The target is a ZP domain-containing protein from an unclassified Anaerocolumna, or possibly one domain of it. The binder is an antibody Fv, with residues numbered sequentially along each chain. Every structure and outcome here is a model's prediction of the interface, not a measurement.

Target: MNTGIDVVAAFNPIGDIRPVYVRIEDENHVLKTCKIENVTNKKTEKYSGINAVLFSCSVQYDSQTKEIRLRFYCDSHKWVLVI

Starting design: VH: EVQLVESGGGLVQPGGSLRLSCAASGFDISKYSIHWVRQAPGKGLEWVAVVNVPEGSTNYADSVKGRFTISADTSKNTAYLQMNSLRAEDTAVYYCSRILFILGPSLAYWGQGTLVTVSS VL: DIQMTQSPSSLSASVGDRVTITCRASQDIGDSLAWYQQKPGKAPKLLIYSADNLKSGVPSRFSGSRSGTDFTLTISSLQPEDFATYYCQQYDSSRPPYTFGQGTKVEIK

Here is the predicted structure of the unmutated complex.
Amino acid sequence: MNTGIDVVAAFNPIGDIRPVYVRIEDENHVLKTCKIENVTNKKTEKYSGINAVLFSCSVQYDSQTKEIRLRFYCDSHKWVLVI
Amino acid sequence: EVQLVESGGGLVQPGGSLRLSCAASGFDISKYSIHWVRQAPGKGLEWVAVVNVPEGSTNYADSVKGRFTISADTSKNTAYLQMNSLRAEDTAVYYCSRILFILGPSLAYWGQGTLVTVSS
Amino acid sequence: DIQMTQSPSSLSASVGDRVTITCRASQDIGDSLAWYQQKPGKAPKLLIYSADNLKSGVPSRFSGSRSGTDFTLTISSLQPEDFATYYCQQYDSSRPPYTFGQGTKVEIK
């Protein structure tokens, strides 16, 4: 039941990707820009036969730290919030 | 404002077919999963199906598997439930629903429902 | 499939009473449980998510709790507008599909 999500990502000089900001929907359907505080795990995977990277992250939402997981599809450059 | 509006319910004979629509407004269904939940008259809630539009996956309750097909048309911002080989036990109000992530994968948004009656 | 056993199936109570509704999961689902309120002729409305988190705008007289695989919805002081049927639902992401309890009809005397 993964949700498509807007992500601002960065690449370092050797081409490694990391998420920096995400937009999270609140109860009023307002998309809030939230900074990724930490990436605690990064795992390369094949999800349904498609190359992907799974990030385990913490994000600051409404003065609370929330744990989230993001999947990045390498070929399509799409991001989903893993639920 | 997030809204879901079901339509397409009606009276149908056993063995017949019907297509339900779930028209979404206030959000882009291409980013969400859309669920169908039904409720037979005087009975409890039963989950029916889901389409995960971002990842292109579907899942069904055993009671409808092989007979019902869930789909989405992102250009119309609408999800569909194609119901074939209908039986009397499929008689129910059919709701479409969507999650809100910050409330876990719980069903936070619901339509008003559309009634399907399967009767001779 | 995970079975949700909800009890009681119905109850009658007076305004101001404390009401408790219970769901038991057939296996460990962690906190992956929601509570819904449904009034006649209306769609269900989410009250509690993740076992014990109150959705914004829901009166504080509603609360949820978990002990192992036993989950409880409590209405601390029943009000006339709380006449409704209440459902639990598990949504453990490792198991399709979501399953609902059978419902509890709350009638106010």

At the target's N-terminus, Met1 rests against VH His35, VH Pro105 and VL Tyr98. VH Lys31 pairs with the backbone of target Gly4 and forms a salt bridge with target Asp6. VH Glu55 hydrogen-bonds to target Asn2 and Tyr73 and pairs with target Arg71.

Nearby, target Glu25 takes a hydrogen bond from VH Tyr32 and a salt bridge from VH Arg98, while target His29 meets VH Val2, Gly26 and Phe27. A hydrophobic stretch of CDR-H3, VH Leu100 to Leu103, covers target Glu25 to Glu27, Tyr61, Ile68, Leu81 and Ile83. This design is the first running best.

## Candidate 1

VH Tyr32→Thr, Glu55→Arg, Pro105→Leu and Tyr109→His together are predicted to bind far worse than the start. The model cannot place this variant reliably, so its contacts are unknown. All four original residues touch the target, including VH Tyr109, which bonds to the backbone of target Glu27. An arginine at VH 55 could repel target Arg71, but no single replacement can be blamed.

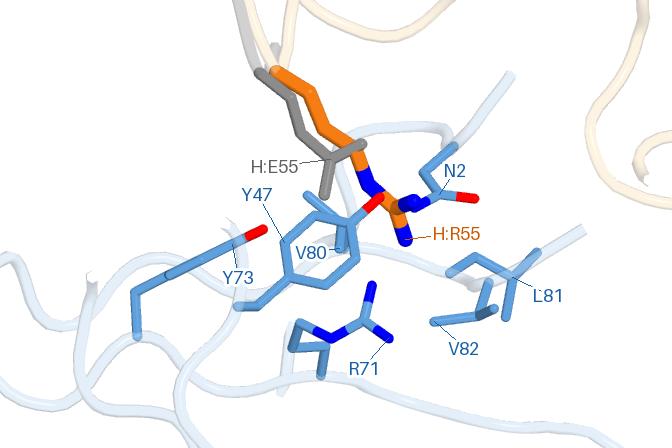
VH Glu55→Arg, overlaid on the earlier pose near target Asn2, Arg71 and Tyr73, with the old side chain gray, the new one orange and target residues blue. These views use one predicted model apiece and draw its polar contacts as dashes; some don't hold up in repeat predictions, and the text doesn't count them.

## Candidate 2

With VH Lys31→Arg, Ser57→Asp and Pro105→Ala, plus VL Asn53→Lys, predicted affinity rises. VH Arg31 keeps the backbone bond to target Gly4 and the salt bridge to Asp6, though it no longer packs against Gly4. VH Ala105 retains target Ile83 but gives up Met1. VH Asp57 newly grazes target Tyr47, VL 53 stays clear of the target, and VH Asn52 loses its bond to the target Asn2 backbone.

These contacts offer no obvious reason for the gain. All four replacements enter the running best.

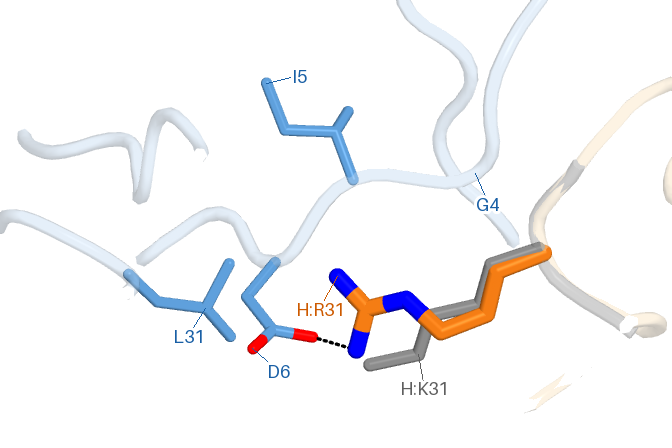
VH Lys31→Arg beside target Gly4, Ile5, Asp6 and Leu31.

## Candidate 3

VH Gly26→Glu leaves predicted binding essentially unchanged. Both residues make a backbone hydrogen bond to target His29, and the acidic side chain finds no partner. Glycine is not replaced in the running best.

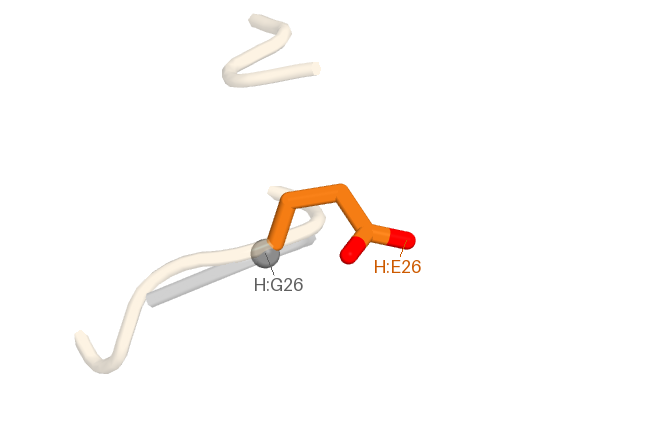
VH Gly26→Glu, with no target residue near enough to be drawn.

## Candidate 4

The combination of VH Arg31→Gly, Tyr32→Arg, Glu55→Ser and Ile99→Pro underperforms badly in silico. No dependable binding arrangement emerges. Glycine and serine cannot reproduce the salt bridges to target Asp6 and Arg71, and the ring lying against target Thr3 and Glu25 is gone. Proline may also distort CDR-H3, where VH Ile99 only brushes the target. Any of these could contribute, and the set is dropped.

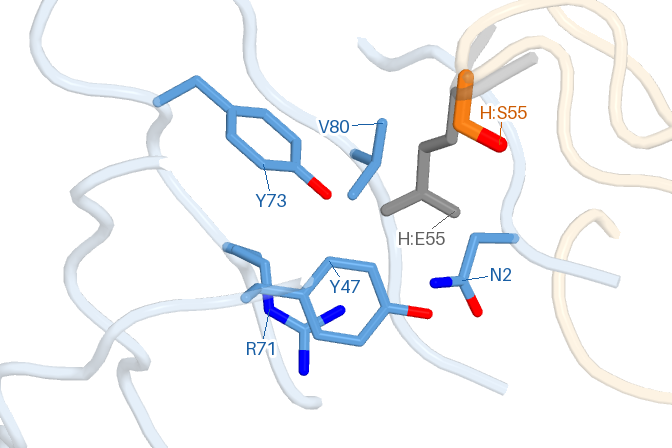
VH Glu55→Ser, superimposed on the earlier pose near target Asn2, Arg71 and Tyr73.

## Candidate 5

VH Gly26→Lys with VL Pro96→Leu is predicted to bind better. VH Lys26 simply keeps the backbone bond to target His29. VL Leu96 reaches target Met1, where proline made no steady contact, and VL Ser93 now packs against target Ile83.

Leucine suits methionine's flexible, nonpolar side chain, so better burial of Met1 is a plausible explanation, although neither replacement is tested alone. The pair is carried forward.

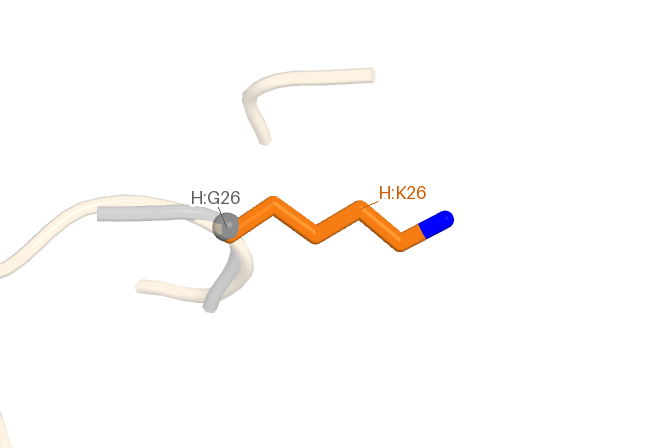
VH Gly26→Lys, with no target residue within drawing range.

## Candidate 6

Predicted affinity falls sharply with VH Arg98→Thr and VL Ser93→Trp. The pose becomes too uncertain to read. Threonine cannot supply the salt bridge from VH 98 to target Glu25. Tryptophan puts a large ring where VL Ser93 hydrogen-bonds to the backbone of target Ile83. Lost charge pairing and crowding are both possible causes, and neither replacement is kept.

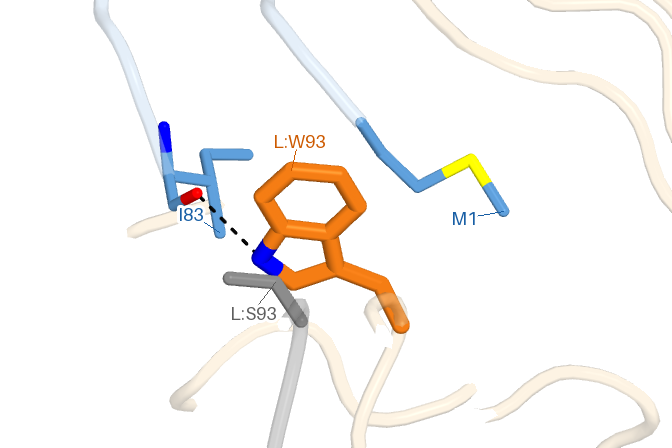
VL Ser93→Trp next to target Met1 and Ile83.

## Candidate 7

VH Phe27→Leu, Tyr32→Leu and Tyr109→Lys, together with VL Ser93→Val, reduce predicted binding. VH Leu27 still meets target His29, but VH Leu32 only skims target Glu25, losing tyrosine's packing and hydrogen bond. VH Lys109 gives up the target Glu27 backbone for a faint touch on His29. VL Val93 packs against target Ile83 but has no hydroxyl to bond with it, and VH Lys26 loses its bond to target His29.

New contacts form from VH Arg31 to target Leu31, VH Arg98 to target His29 and VL Ser56 to target Glu27. They apparently do not compensate, and the running best stands.

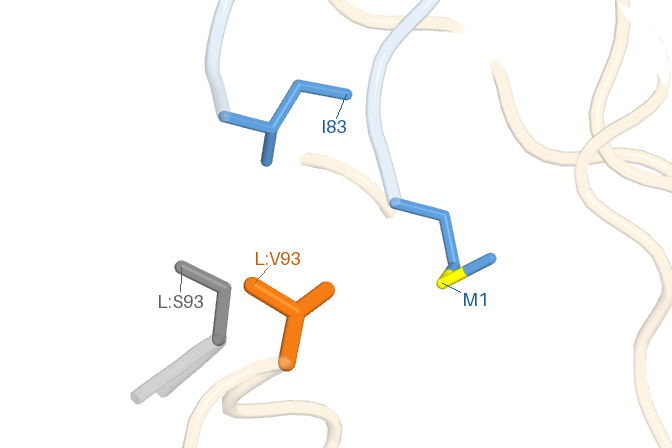
VL Ser93→Val alongside target Met1 and Ile83.

## Candidate 8

A design carrying VH Arg31→Lys and Arg98→Asn with VL Ser93→Met and Tyr98→Asp is predicted to bind much worse. The model settles on no trustworthy complex. Lysine at VH 31 already pairs with target Asp6 in the starting design, making it the least likely cause. The others remove the charge facing target Glu25, the hydroxyl by target Ile83 and a ring against target Met1. The whole set is discarded.

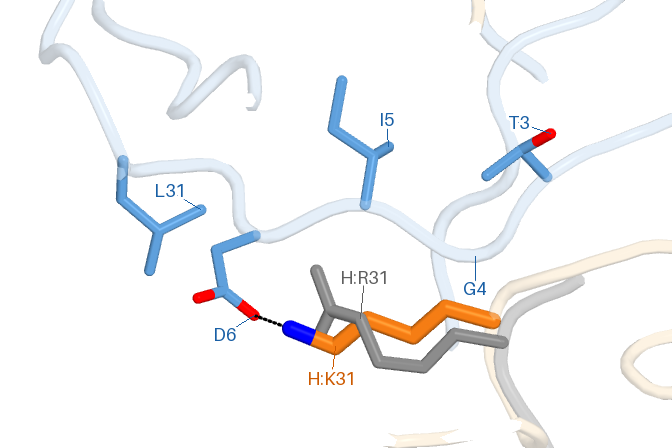
VH Arg31→Lys near target Thr3, Gly4, Ile5 and Asp6.

## Candidate 9

After VH Arg31→Tyr and Ser33→Asn, predicted binding stays about level. VH Tyr31 preserves the backbone pairing with target Gly4, lies along Gly4 to Asp6, and exchanges the Asp6 salt bridge for a hydrogen bond. VH Asn33 touches target Met1 as serine does and adds a bond to the Asn2 backbone, while VH Tyr32 loses target Thr3. Gains and losses may cancel, and the pair is not adopted.

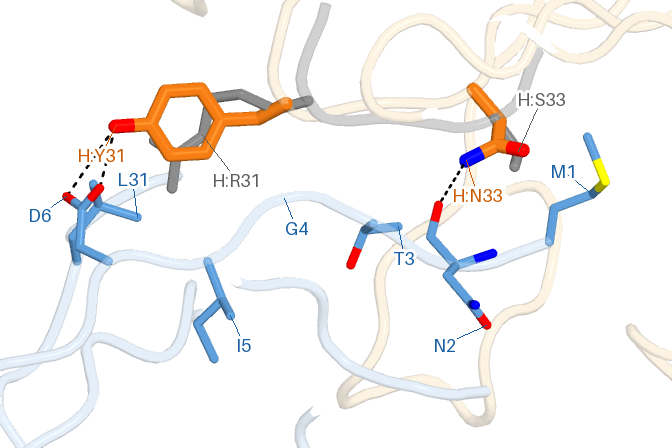
VH Arg31→Tyr and Ser33→Asn along target Met1 to Asp6.

## Candidate 10

On its own, VH Ser33→Tyr causes a steep drop in predicted affinity. No convincing pose is found. Serine sits directly against target Met1, so a large ring may leave too little room for the target's N-terminus. Serine stays.

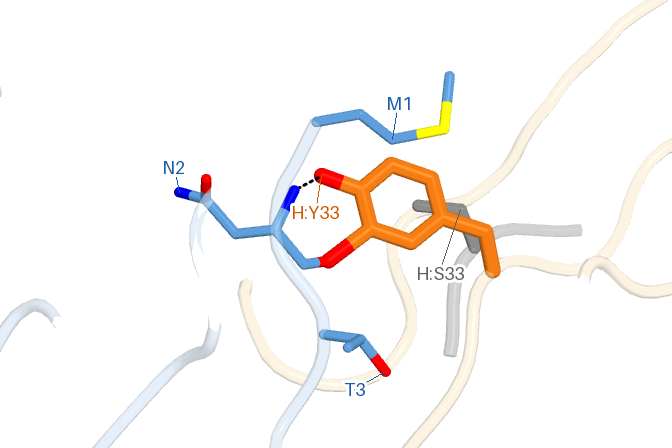
VH Ser33→Tyr by target Met1, Asn2 and Thr3.

## Candidate 11

VH Ala105→Phe underperforms the running best by a wide margin in silico. Yet phenylalanine keeps target Ile83 and adds Leu81, and VH Phe101 gains target Ile24 and Lys66. The contacts do not explain the loss. The extra bulk might strain CDR-H3, which would also fit the poor showing of the set containing leucine here. Alanine is retained.

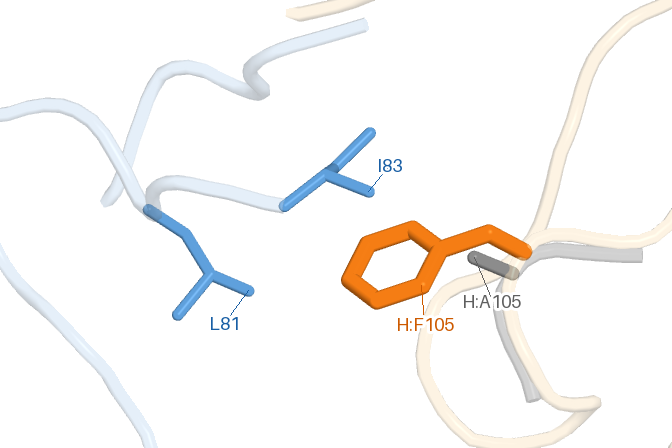
VH Ala105→Phe facing target Leu81 and Ile83.

## Candidate 12

Predicted binding is improved by VH Tyr109→Trp. Tyrosine's hydrogen bond to the target Glu27 backbone gives way to tryptophan packing against target Glu25. VH Tyr32 also loses its hydrogen bond to Glu25 and gains contact with target His29.

The broad indole ring may cover this part of the target well enough to outweigh the lost bonds, since even glutamate has nonpolar carbons to lie against. This becomes the running best.

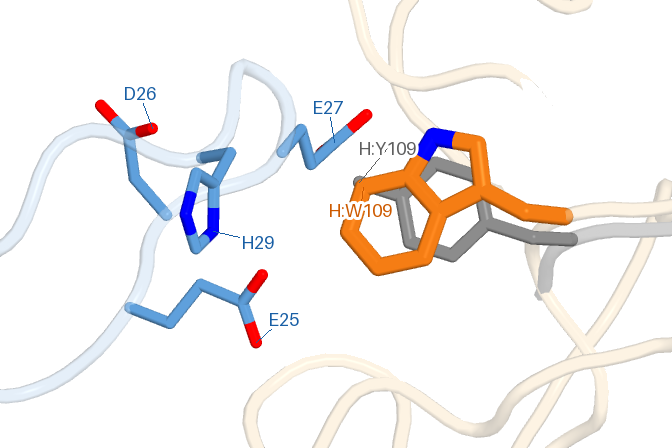
VH Tyr109→Trp near target Glu25, Asp26, Glu27 and His29.

## Candidate 13

VH Tyr32→His is predicted to bind worse. Tyrosine packs against target Thr3, Glu25 and His29, whereas histidine makes only glancing contact with Thr3 and Glu25. Target His29 also loses VH Phe27, while gaining VH Trp109 and a backbone bond from VH Val2.

The smaller, more polar ring probably fills this space less well. That agrees with the earlier sets containing threonine, arginine or leucine here, and tyrosine remains.

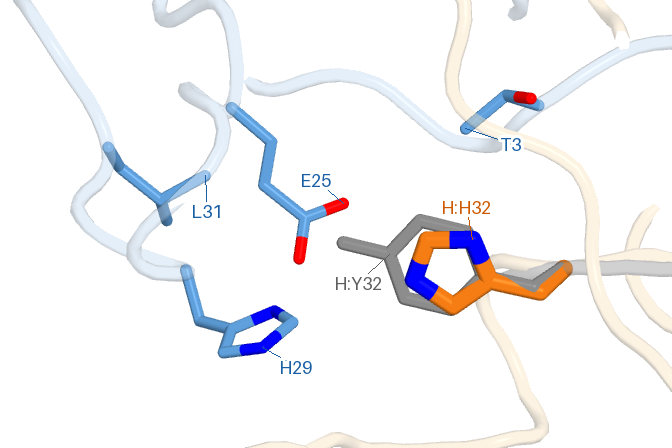
VH Tyr32→His among target Thr3, Glu25, His29 and Leu31.

## Candidate 14

VL Asp31→Asn and Ser56→Asn make no appreciable difference to predicted affinity. VL 31 has no steady target contact in either form, and asparagine at VL 56 hydrogen-bonds to target Glu27 just as serine does. Either polar side chain seems adequate, and the running best is unchanged.

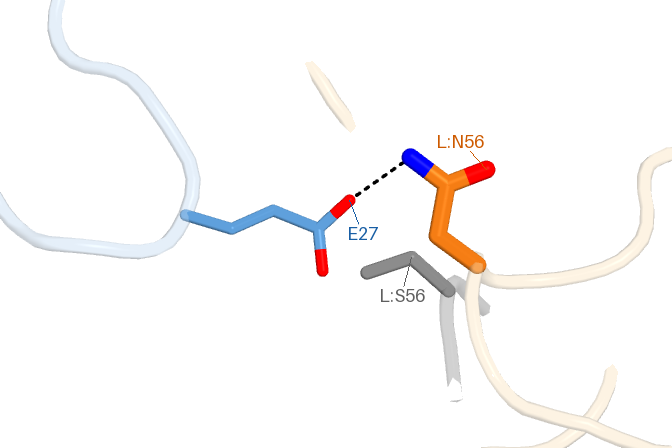
VL Ser56→Asn next to target Glu27.

## Candidate 15

With VH Ser33→Val, predicted binding is greatly reduced. Valine still touches target Met1. VH Tyr32 loses target Thr3, while VH Arg31 gains a backbone bond to Thr3 and VH Asn52 bonds to the target Asn2 backbone.

These shifts hardly account for so large a drop. Since tyrosine also fares poorly and asparagine is tolerated in a pair, the position may need a small, polar side chain. Valine is not kept.

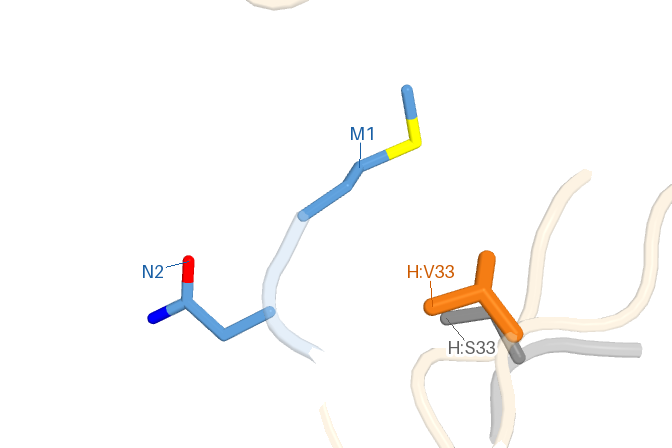
VH Ser33→Val beside target Met1 and Asn2.

## The final design

The overall best is candidate 12, which is predicted to bind far better than the start, with moderate confidence in its modelled interface. It carries VH Gly26→Lys, Lys31→Arg, Ser57→Asp, Pro105→Ala and Tyr109→Trp, along with VL Asn53→Lys and Pro96→Leu.

Final design: VH: EVQLVESGGGLVQPGGSLRLSCAASKFDISRYSIHWVRQAPGKGLEWVAVVNVPEGDTNYADSVKGRFTISADTSKNTAYLQMNSLRAEDTAVYYCSRILFILGASLAWWGQGTLVTVSS VL: DIQMTQSPSSLSASVGDRVTITCRASQDIGDSLAWYQQKPGKAPKLLIYSADKLKSGVPSRFSGSRSGTDFTLTISSLQPEDFATYYCQQYDSSRLPYTFGQGTKVEIK

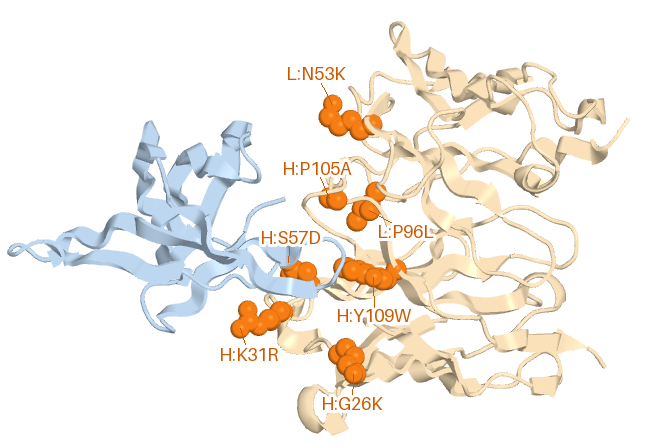
The whole final complex, with the target pale blue, the binder pale orange and side chains that differ from the start as orange spheres.

## What this target wants

The predictions favor a close fit around target Met1, formed by VH Ser33, His35, Val50 and Asn52 with VL Ser93, Leu96 and Tyr98. Beside it, VH 31 needs to engage target Gly4 and Asp6, which arginine, lysine and tyrosine all do.

Around target Glu25 and His29, they favor large aromatic side chains, VH Tyr32 and Trp109, next to the positive charge of VH Arg98. The hydrophobic VH Leu100 to Leu103 stretch persists throughout, but is never varied. VH Arg98, VH Glu55 near target Asn2 and Tyr73, and VL Ser93 at target Ile83 look worth preserving, though they are only replaced in combination.

The clearest things to avoid are tyrosine or valine at VH 33, phenylalanine at VH 105 and histidine at VH 32. Added contacts alone do not ensure better predicted binding here.